Designing an antibody Fv against a DUF370 domain-containing protein

The target is a DUF370 domain-containing protein from Chloroflexota.

Target sequence: MDQLWLGYDGLTVRYADVAVILHYHPSLDARIIRAYGRVPTNVRTIVVTGEGVYLPSSWSIDHLRQRLRYWRGARA

Starting Fv, numbered sequentially along each chain: VH: QVQLVESGGGVVQPGRSLRLSCAASGFTFNILGMHWVRQAPGKGLEWVAVIFYYSSSKSYIESVKGRFTISRDNSKNTLYLQMNSLRVEDTAVYYCALQGFNSSYGLHNWGQGTLVTVSS VL: DVVMTQSPLSLAVTLGQPASISCRSTQSVVDDDGDIDVNWFQQRPGQSPRRLIYKYSKRDSGVPDRFSGSESGTDFTLKISRVEAEDVGLYYCMQRLGNPITFGQGTKVEIK

Here is the predicted structure of the unmutated complex.
Amino acid sequence: MDQLWLGYDGLTVRYADVAVILHYHPSLDARIIRAYGRVPTNVRTIVVTGEGVYLPSSWSIDHLRQRLRYWRGARA
Amino acid sequence: QVQLVESGGGVVQPGRSLRLSCAASGFTFNILGMHWVRQAPGKGLEWVAVIFYYSSSKSYIESVKGRFTISRDNSKNTLYLQMNSLRVEDTAVYYCALQGFNSSYGLHNWGQGTLVTVSS
Amino acid sequence: DVVMTQSPLSLAVTLGQPASISCRSTQSVVDDDGDIDVNWFQQRPGQSPRRLIYKYSKRDSGVPDRFSGSESGTDFTLKISRVEAEDVGLYYCMQRLGNPITFGQGTKVEIK
């Protein structure tokens, strides 16, 4: 269980690669488009990787934070 | 080291089809996008299409929409360009290029190119 | 579409002398986070393009420090401080605000 699903078909990221989680804001659209090619529907959250890749998520920020806490605790 | 090798070019008549391939190797992390860029003989560079790794989302220049299809085989690390209804103005060397890892997103790795000639 | 216009289209330079290539965009190429994704490419005779500069001023790994890039609004400049024989070829600017990506027409650099 090393992959975090972001809520869109086929879109996962390694938990270890997640650096920052942000609320979605339309001012981030250019960053999403550069990395993902489009802004999908129902984006709620942006996951930023350690390399600076901005990926969209349909999950709430609290959901993603909970998944990260669980993954970190399961490793501790 | 990253290597990109295009193949599938040749001489075809207008209205026919070709499929170009770009075999990519030598990288261990996700590429953000893979692109086709073409150069007509004696002319400048023209971007043709992109496919994004994370979304499989695609974009094309207007002149090829409906005729060209970009795709990627994840298992073979290979980029494709299906070119249908070819026209004389599609004659060019076709390069594949990688959109890099960092936020600069420039086309930093290029293949050697494959020549497509469309003539009667 | 953003149009990138290069000048000059052809440049003959004496070895060891500086060279300067301009590229102008028809509109701002600054994205929403303040980044400018303008790139410069070199294409030596018979070779595929090679990126020299990204984010208008940052040299790629292995690019000699005689190459530099700068911006002023919508004007972008590639400079070669001392032209060497290996610098002969075509030079292109490129922008990526979004799609489509667009290139300048190219500048041919020759030794006179």

All structures and outcomes here are computed, so each verdict comes from a prediction rather than an experiment.

The first design makes the replacement VH Y105E, and predicted affinity is about the same as for the starting Fv, which remains the reference. VH Tyr105 rests against target Arg34, whereas the glutamate hardly reaches it and forms no salt bridge. The pose shifts, and new contacts elsewhere may offset the lost packing.

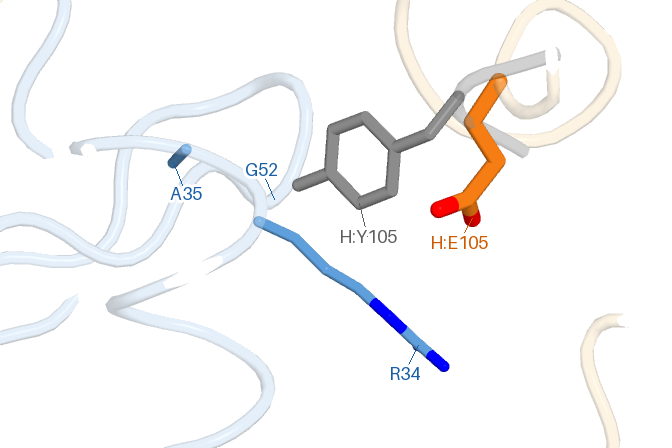
VH Y105E near target Arg34, Ala35 and Gly52, with the old side chain in gray, the new one in orange and target residues in blue. Dashes in these pictures mark polar contacts in a single prediction; the text follows the consensus of the predictions, so the two can differ.

With VH S55K, the Fv is predicted to bind more weakly, so serine stays. VH Ser55, in CDR-H2, lies against target Tyr36 and hydrogen bonds to its backbone. The lysine design cannot be placed reliably, but a long, positive side chain may fit poorly so close to target Arg38.

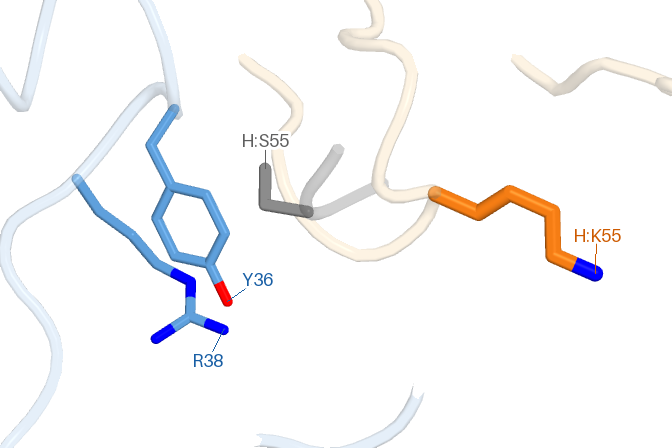
VH S55K laid onto the earlier design's pose, with target Tyr36 and Arg38.

VL R96I leaves predicted affinity essentially unchanged and is not kept. In this reference, VL Arg96 of CDR-L3 only grazes target Arg34, and isoleucine makes no lasting contact, so there seems to be little to lose.

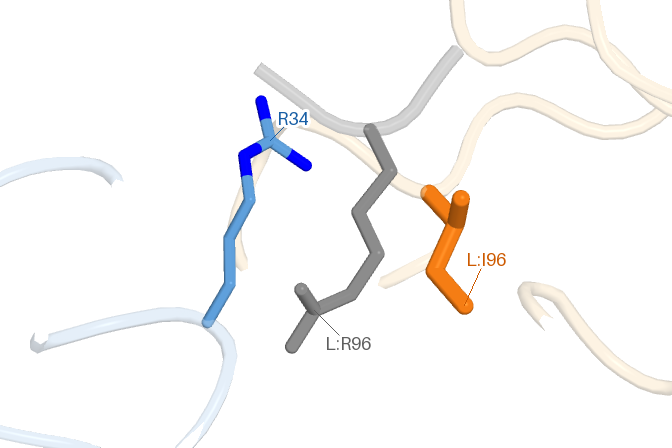
VL R96I beside target Arg34.

The VH S57D design is predicted to bind about as tightly as the reference, which stays in place. VH Ser57 sits against target Gly37 and Arg38. Aspartate gives up the glycine contact and forms a salt bridge with the arginine. That charge pair may only just repay the lost packing and the cost of stripping water from the charges.

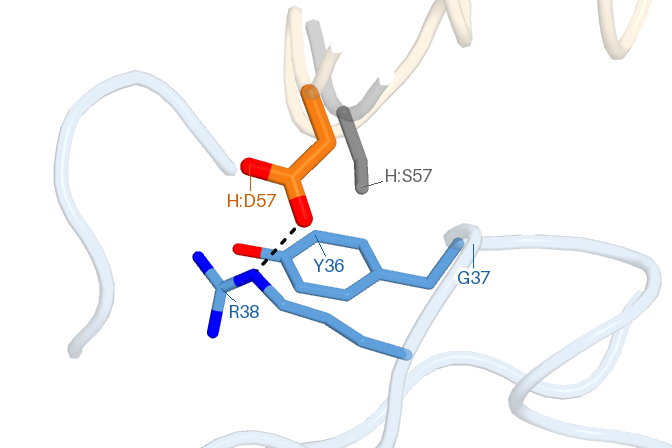
VH S57D with target Tyr36, Gly37 and Arg38.

VH Y105W also makes no appreciable difference to predicted affinity, and tyrosine is retained. Both rings lie against target Arg34, although the pose moves with tryptophan. In the starting Fv, this CDR-H3 position appears tolerant of quite different side chains.

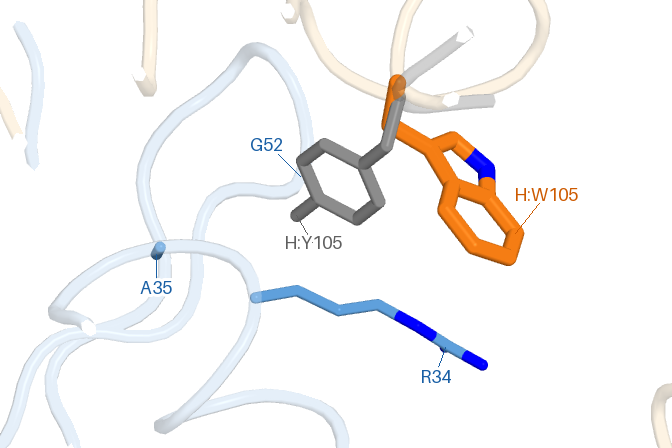
VH Y105W with target Arg34, Ala35 and Gly52.

With VL D33E, the Fv is expected to be a much stronger binder, and this design becomes the reference. VL Asp33, in CDR-L1, forms salt bridges with target Arg31 and Arg34. Glutamate, one carbon longer, instead hydrogen bonds to target Ser27, lies along Ser27, Leu28 and Arg31, and uses its own backbone to hydrogen bond to Arg31. The arginines find other partners: VL Asp31 gains a salt bridge to target Arg31, and VL Asp35 gains one to target Arg34. VL Asp32 also comes to rest on target Ser27. The benefit probably comes from more of the loop engaging this helical stretch, since the charge is unchanged.

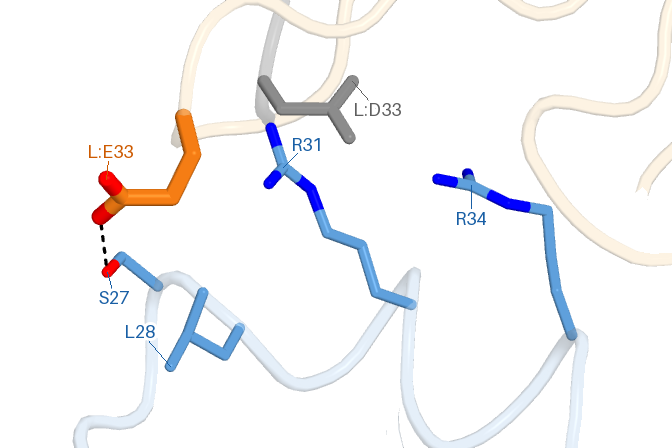
VL D33E with target Ser27, Leu28, Arg31 and Arg34.

Adding VH N30R increases predicted affinity, and the replacement is carried forward alongside VL D33E. In CDR-H1, VH Asn30 hydrogen bonds to target Asp17, while arginine bonds to both the backbone and the side chain of target Thr12. Its reach and multiple hydrogen bond donors plausibly suit this strand.

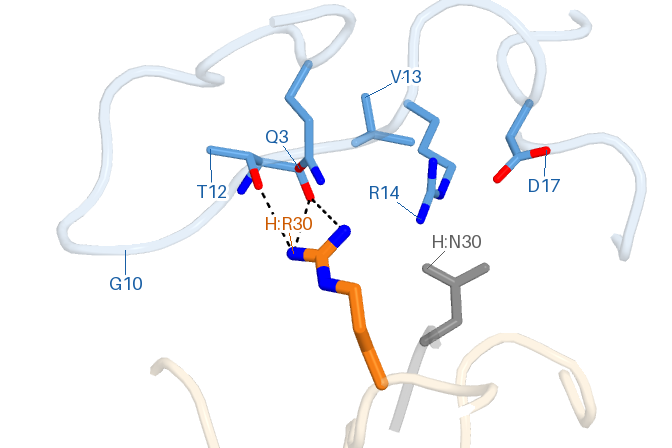
VH N30R with nearby target residues, including Thr12, Arg14 and Asp17.

VL D32S gives a poorer predicted binder and is dropped. VL Asp32 simply leans on target Ser27, whereas serine adds hydrogen bonds to the backbone of target Ser27, Asp29 and Ala30. However, the pose shifts and VH Arg30 loses its bonds to target Thr12, suggesting that the local gain is outweighed elsewhere.

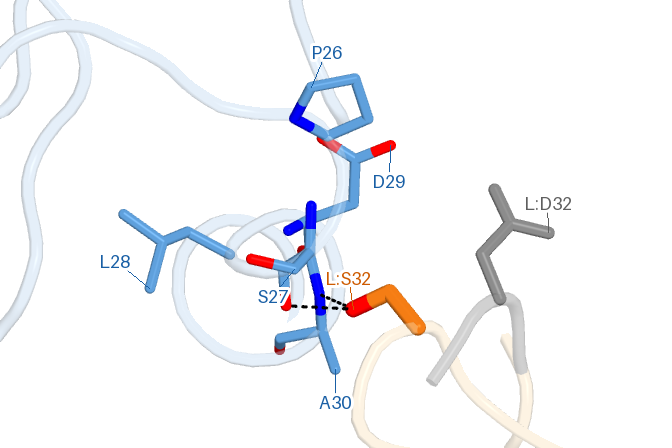
VL D32S with target Pro26 through Ala30, the old binder laid onto the new pose.

VL R96E is predicted to destabilize the complex greatly, so arginine stays. In the current reference, VL Arg96 lies against target Arg34 and hydrogen bonds to its backbone. Glutamate scarcely meets that residue despite its complementary charge; the pose moves, and VH Arg30 again leaves target Thr12. The contrast with isoleucine may reflect the closer contact VL Arg96 now makes, or the cost of another negative charge near the acidic CDR-L1.

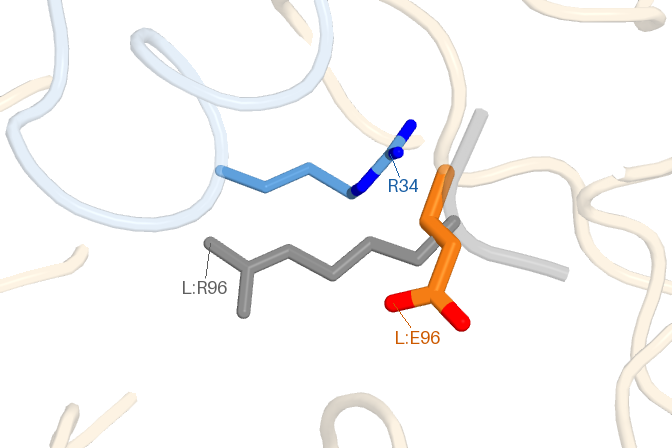
VL R96E beside target Arg34.

Predicted affinity decreases sharply with VL D35T, and the reference stands. VL Asp35 touches target Arg31 and forms a salt bridge with target Arg34. The neutral threonine holds no consistent contact with the target, which points to the lost charge pair as a likely cause.

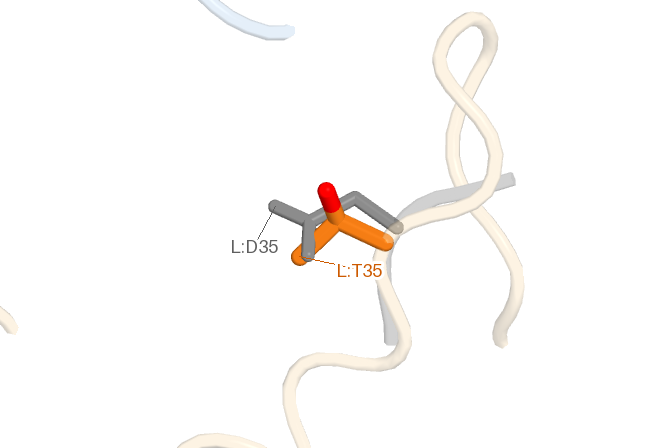
VL D35T, the old binder laid onto the new pose, with no target residue near enough to draw.

VL D35Y, at the same position, is expected to be a much weaker binder and is also set aside. Tyrosine does reach target Arg34, but it cannot reproduce the aspartate's salt bridge. With both a small and a large neutral residue faring poorly, the negative charge seems to matter more than contact alone.

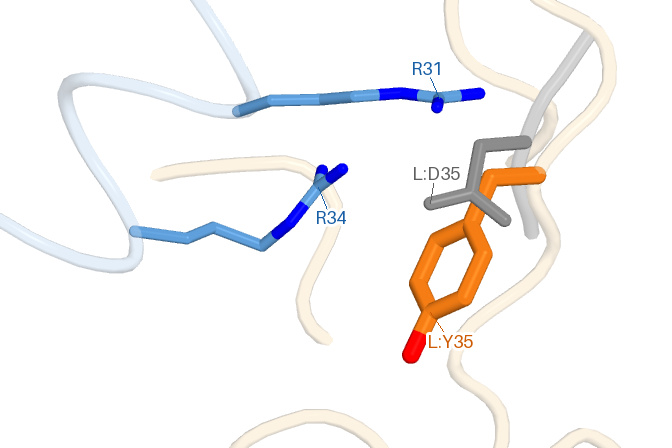
VL D35Y with target Arg31 and Arg34.

The VH Y54F design is predicted to bind more tightly and becomes the reference, keeping VL D33E and VH N30R. VH Tyr54 sits against target Gly10, Leu11 and Tyr36, and phenylalanine retains the leucine and tyrosine contacts. Removing the hydroxyl may suit this largely nonpolar patch. Changes elsewhere could also contribute: VH Ser57 gains a hydrogen bond to target Arg38, and VH Tyr105 one to the backbone of target Gly52. VL Arg96 loses its bond to the target Arg34 backbone, so that bond appears dispensable.

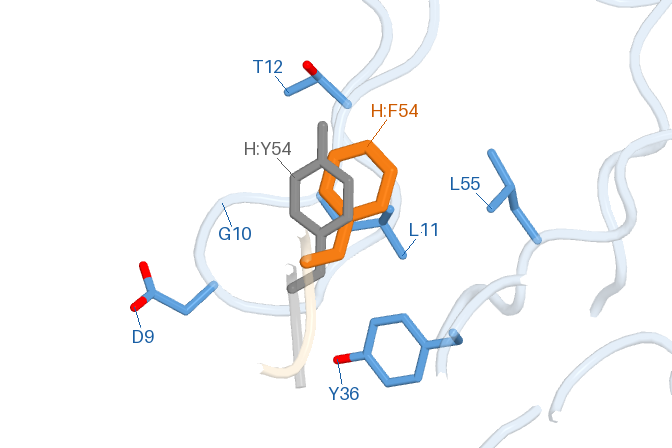
VH Y54F with nearby target residues, including Gly10, Leu11, Tyr36 and Leu55.

VL D32S, tried on this new reference, is predicted to bind much more weakly and is not kept. Serine preserves the aspartate's contact with target Ser27 and adds a hydrogen bond to its backbone. Yet VH Arg30 once more loses target Thr12, and VH Phe101 loses target Leu55. In both backgrounds, extra local hydrogen bonds come with losses across the interface.

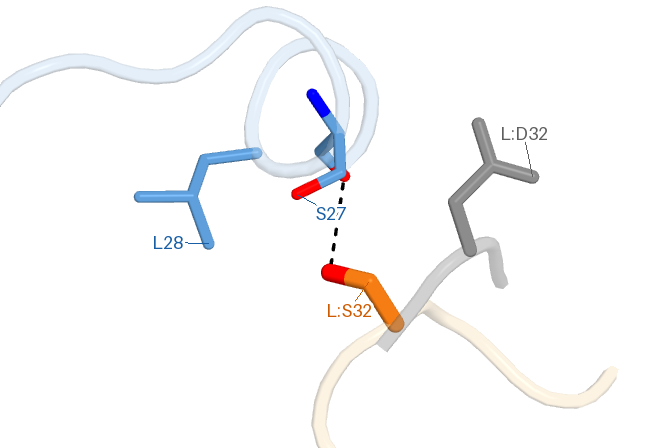
VL D32S with target Ser27 and Leu28.

VH F101H makes a far poorer predicted binder, so phenylalanine remains. VH Phe101, in CDR-H3, covers target Thr49, Val53 and Leu55, while histidine only brushes target Glu51 and Val53. The smaller, more polar ring is probably a poor match for this mostly hydrophobic strand surface.

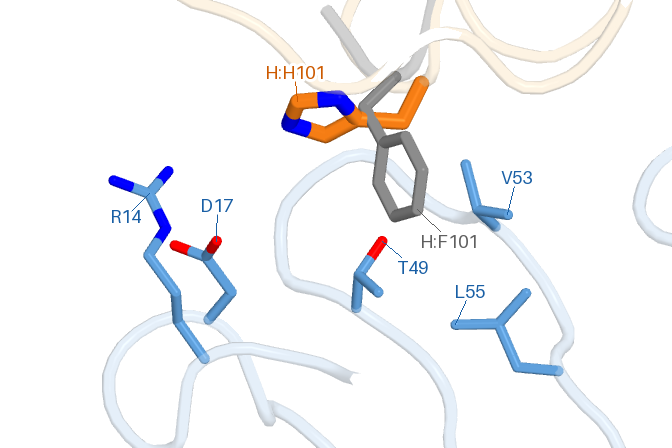
VH F101H with nearby target residues, including Thr49, Val53 and Leu55.

With VH Y53P, predicted affinity decreases steeply, and the reference is unchanged. VH Tyr53 has no persistent target contact and the proline design yields no dependable pose, so contacts do not explain the result. Proline restricts the backbone and may distort CDR-H2, whose neighbouring residues do meet the target.

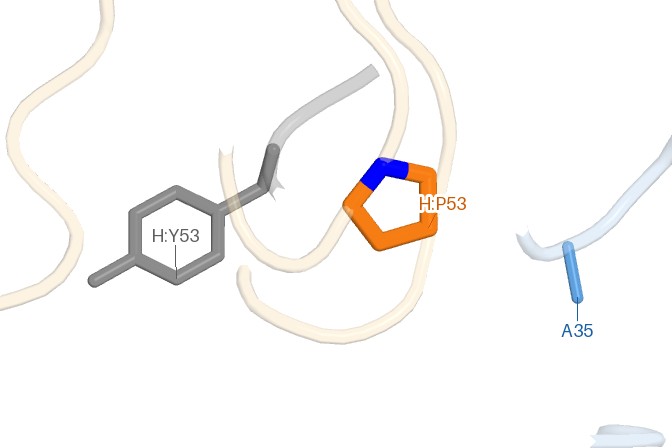
VH Y53P beside target Ala35.

The best design overall combines VL D33E, VH N30R and VH Y54F. Its interface is modelled with confidence, and it is expected to be a much stronger binder than the starting Fv.

Final Fv: VH: QVQLVESGGGVVQPGRSLRLSCAASGFTFRILGMHWVRQAPGKGLEWVAVIFYFSSSKSYIESVKGRFTISRDNSKNTLYLQMNSLRVEDTAVYYCALQGFNSSYGLHNWGQGTLVTVSS VL: DVVMTQSPLSLAVTLGQPASISCRSTQSVVDDEGDIDVNWFQQRPGQSPRRLIYKYSKRDSGVPDRFSGSESGTDFTLKISRVEAEDVGLYYCMQRLGNPITFGQGTKVEIK

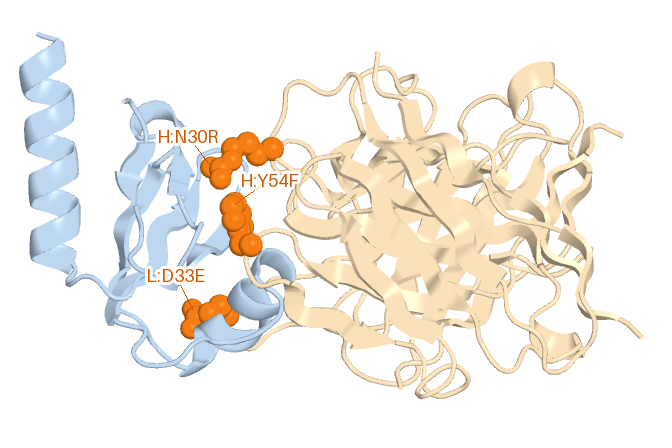
The whole final complex, with the target in pale blue, the binder in pale orange and side chains that differ from the start as orange spheres.

Against this target, the predictions favor an acidic CDR-L1 facing target Ser27, Arg31 and Arg34: glutamate at VL 33 and aspartate at VL 32 and 35, with VL Asp31 supplying further salt bridges. They favor nonpolar aromatic rings at VH 54, against target Leu11 and Tyr36, and at VH 101, against target Thr49, Val53 and Leu55. Arginine suits VH 30, where it reaches target Thr12, and a small hydrogen-bonding serine suits VH 55, beside the target Tyr36 backbone.

The predictions argue against neutralizing VL 32 or 35, and against lysine at VH 55, histidine at VH 101 and proline at VH 53. Simply placing more acids near the target's arginines is not favored either: it leaves predicted affinity about level at VH 57 and 105, and lowers it greatly at VL 96.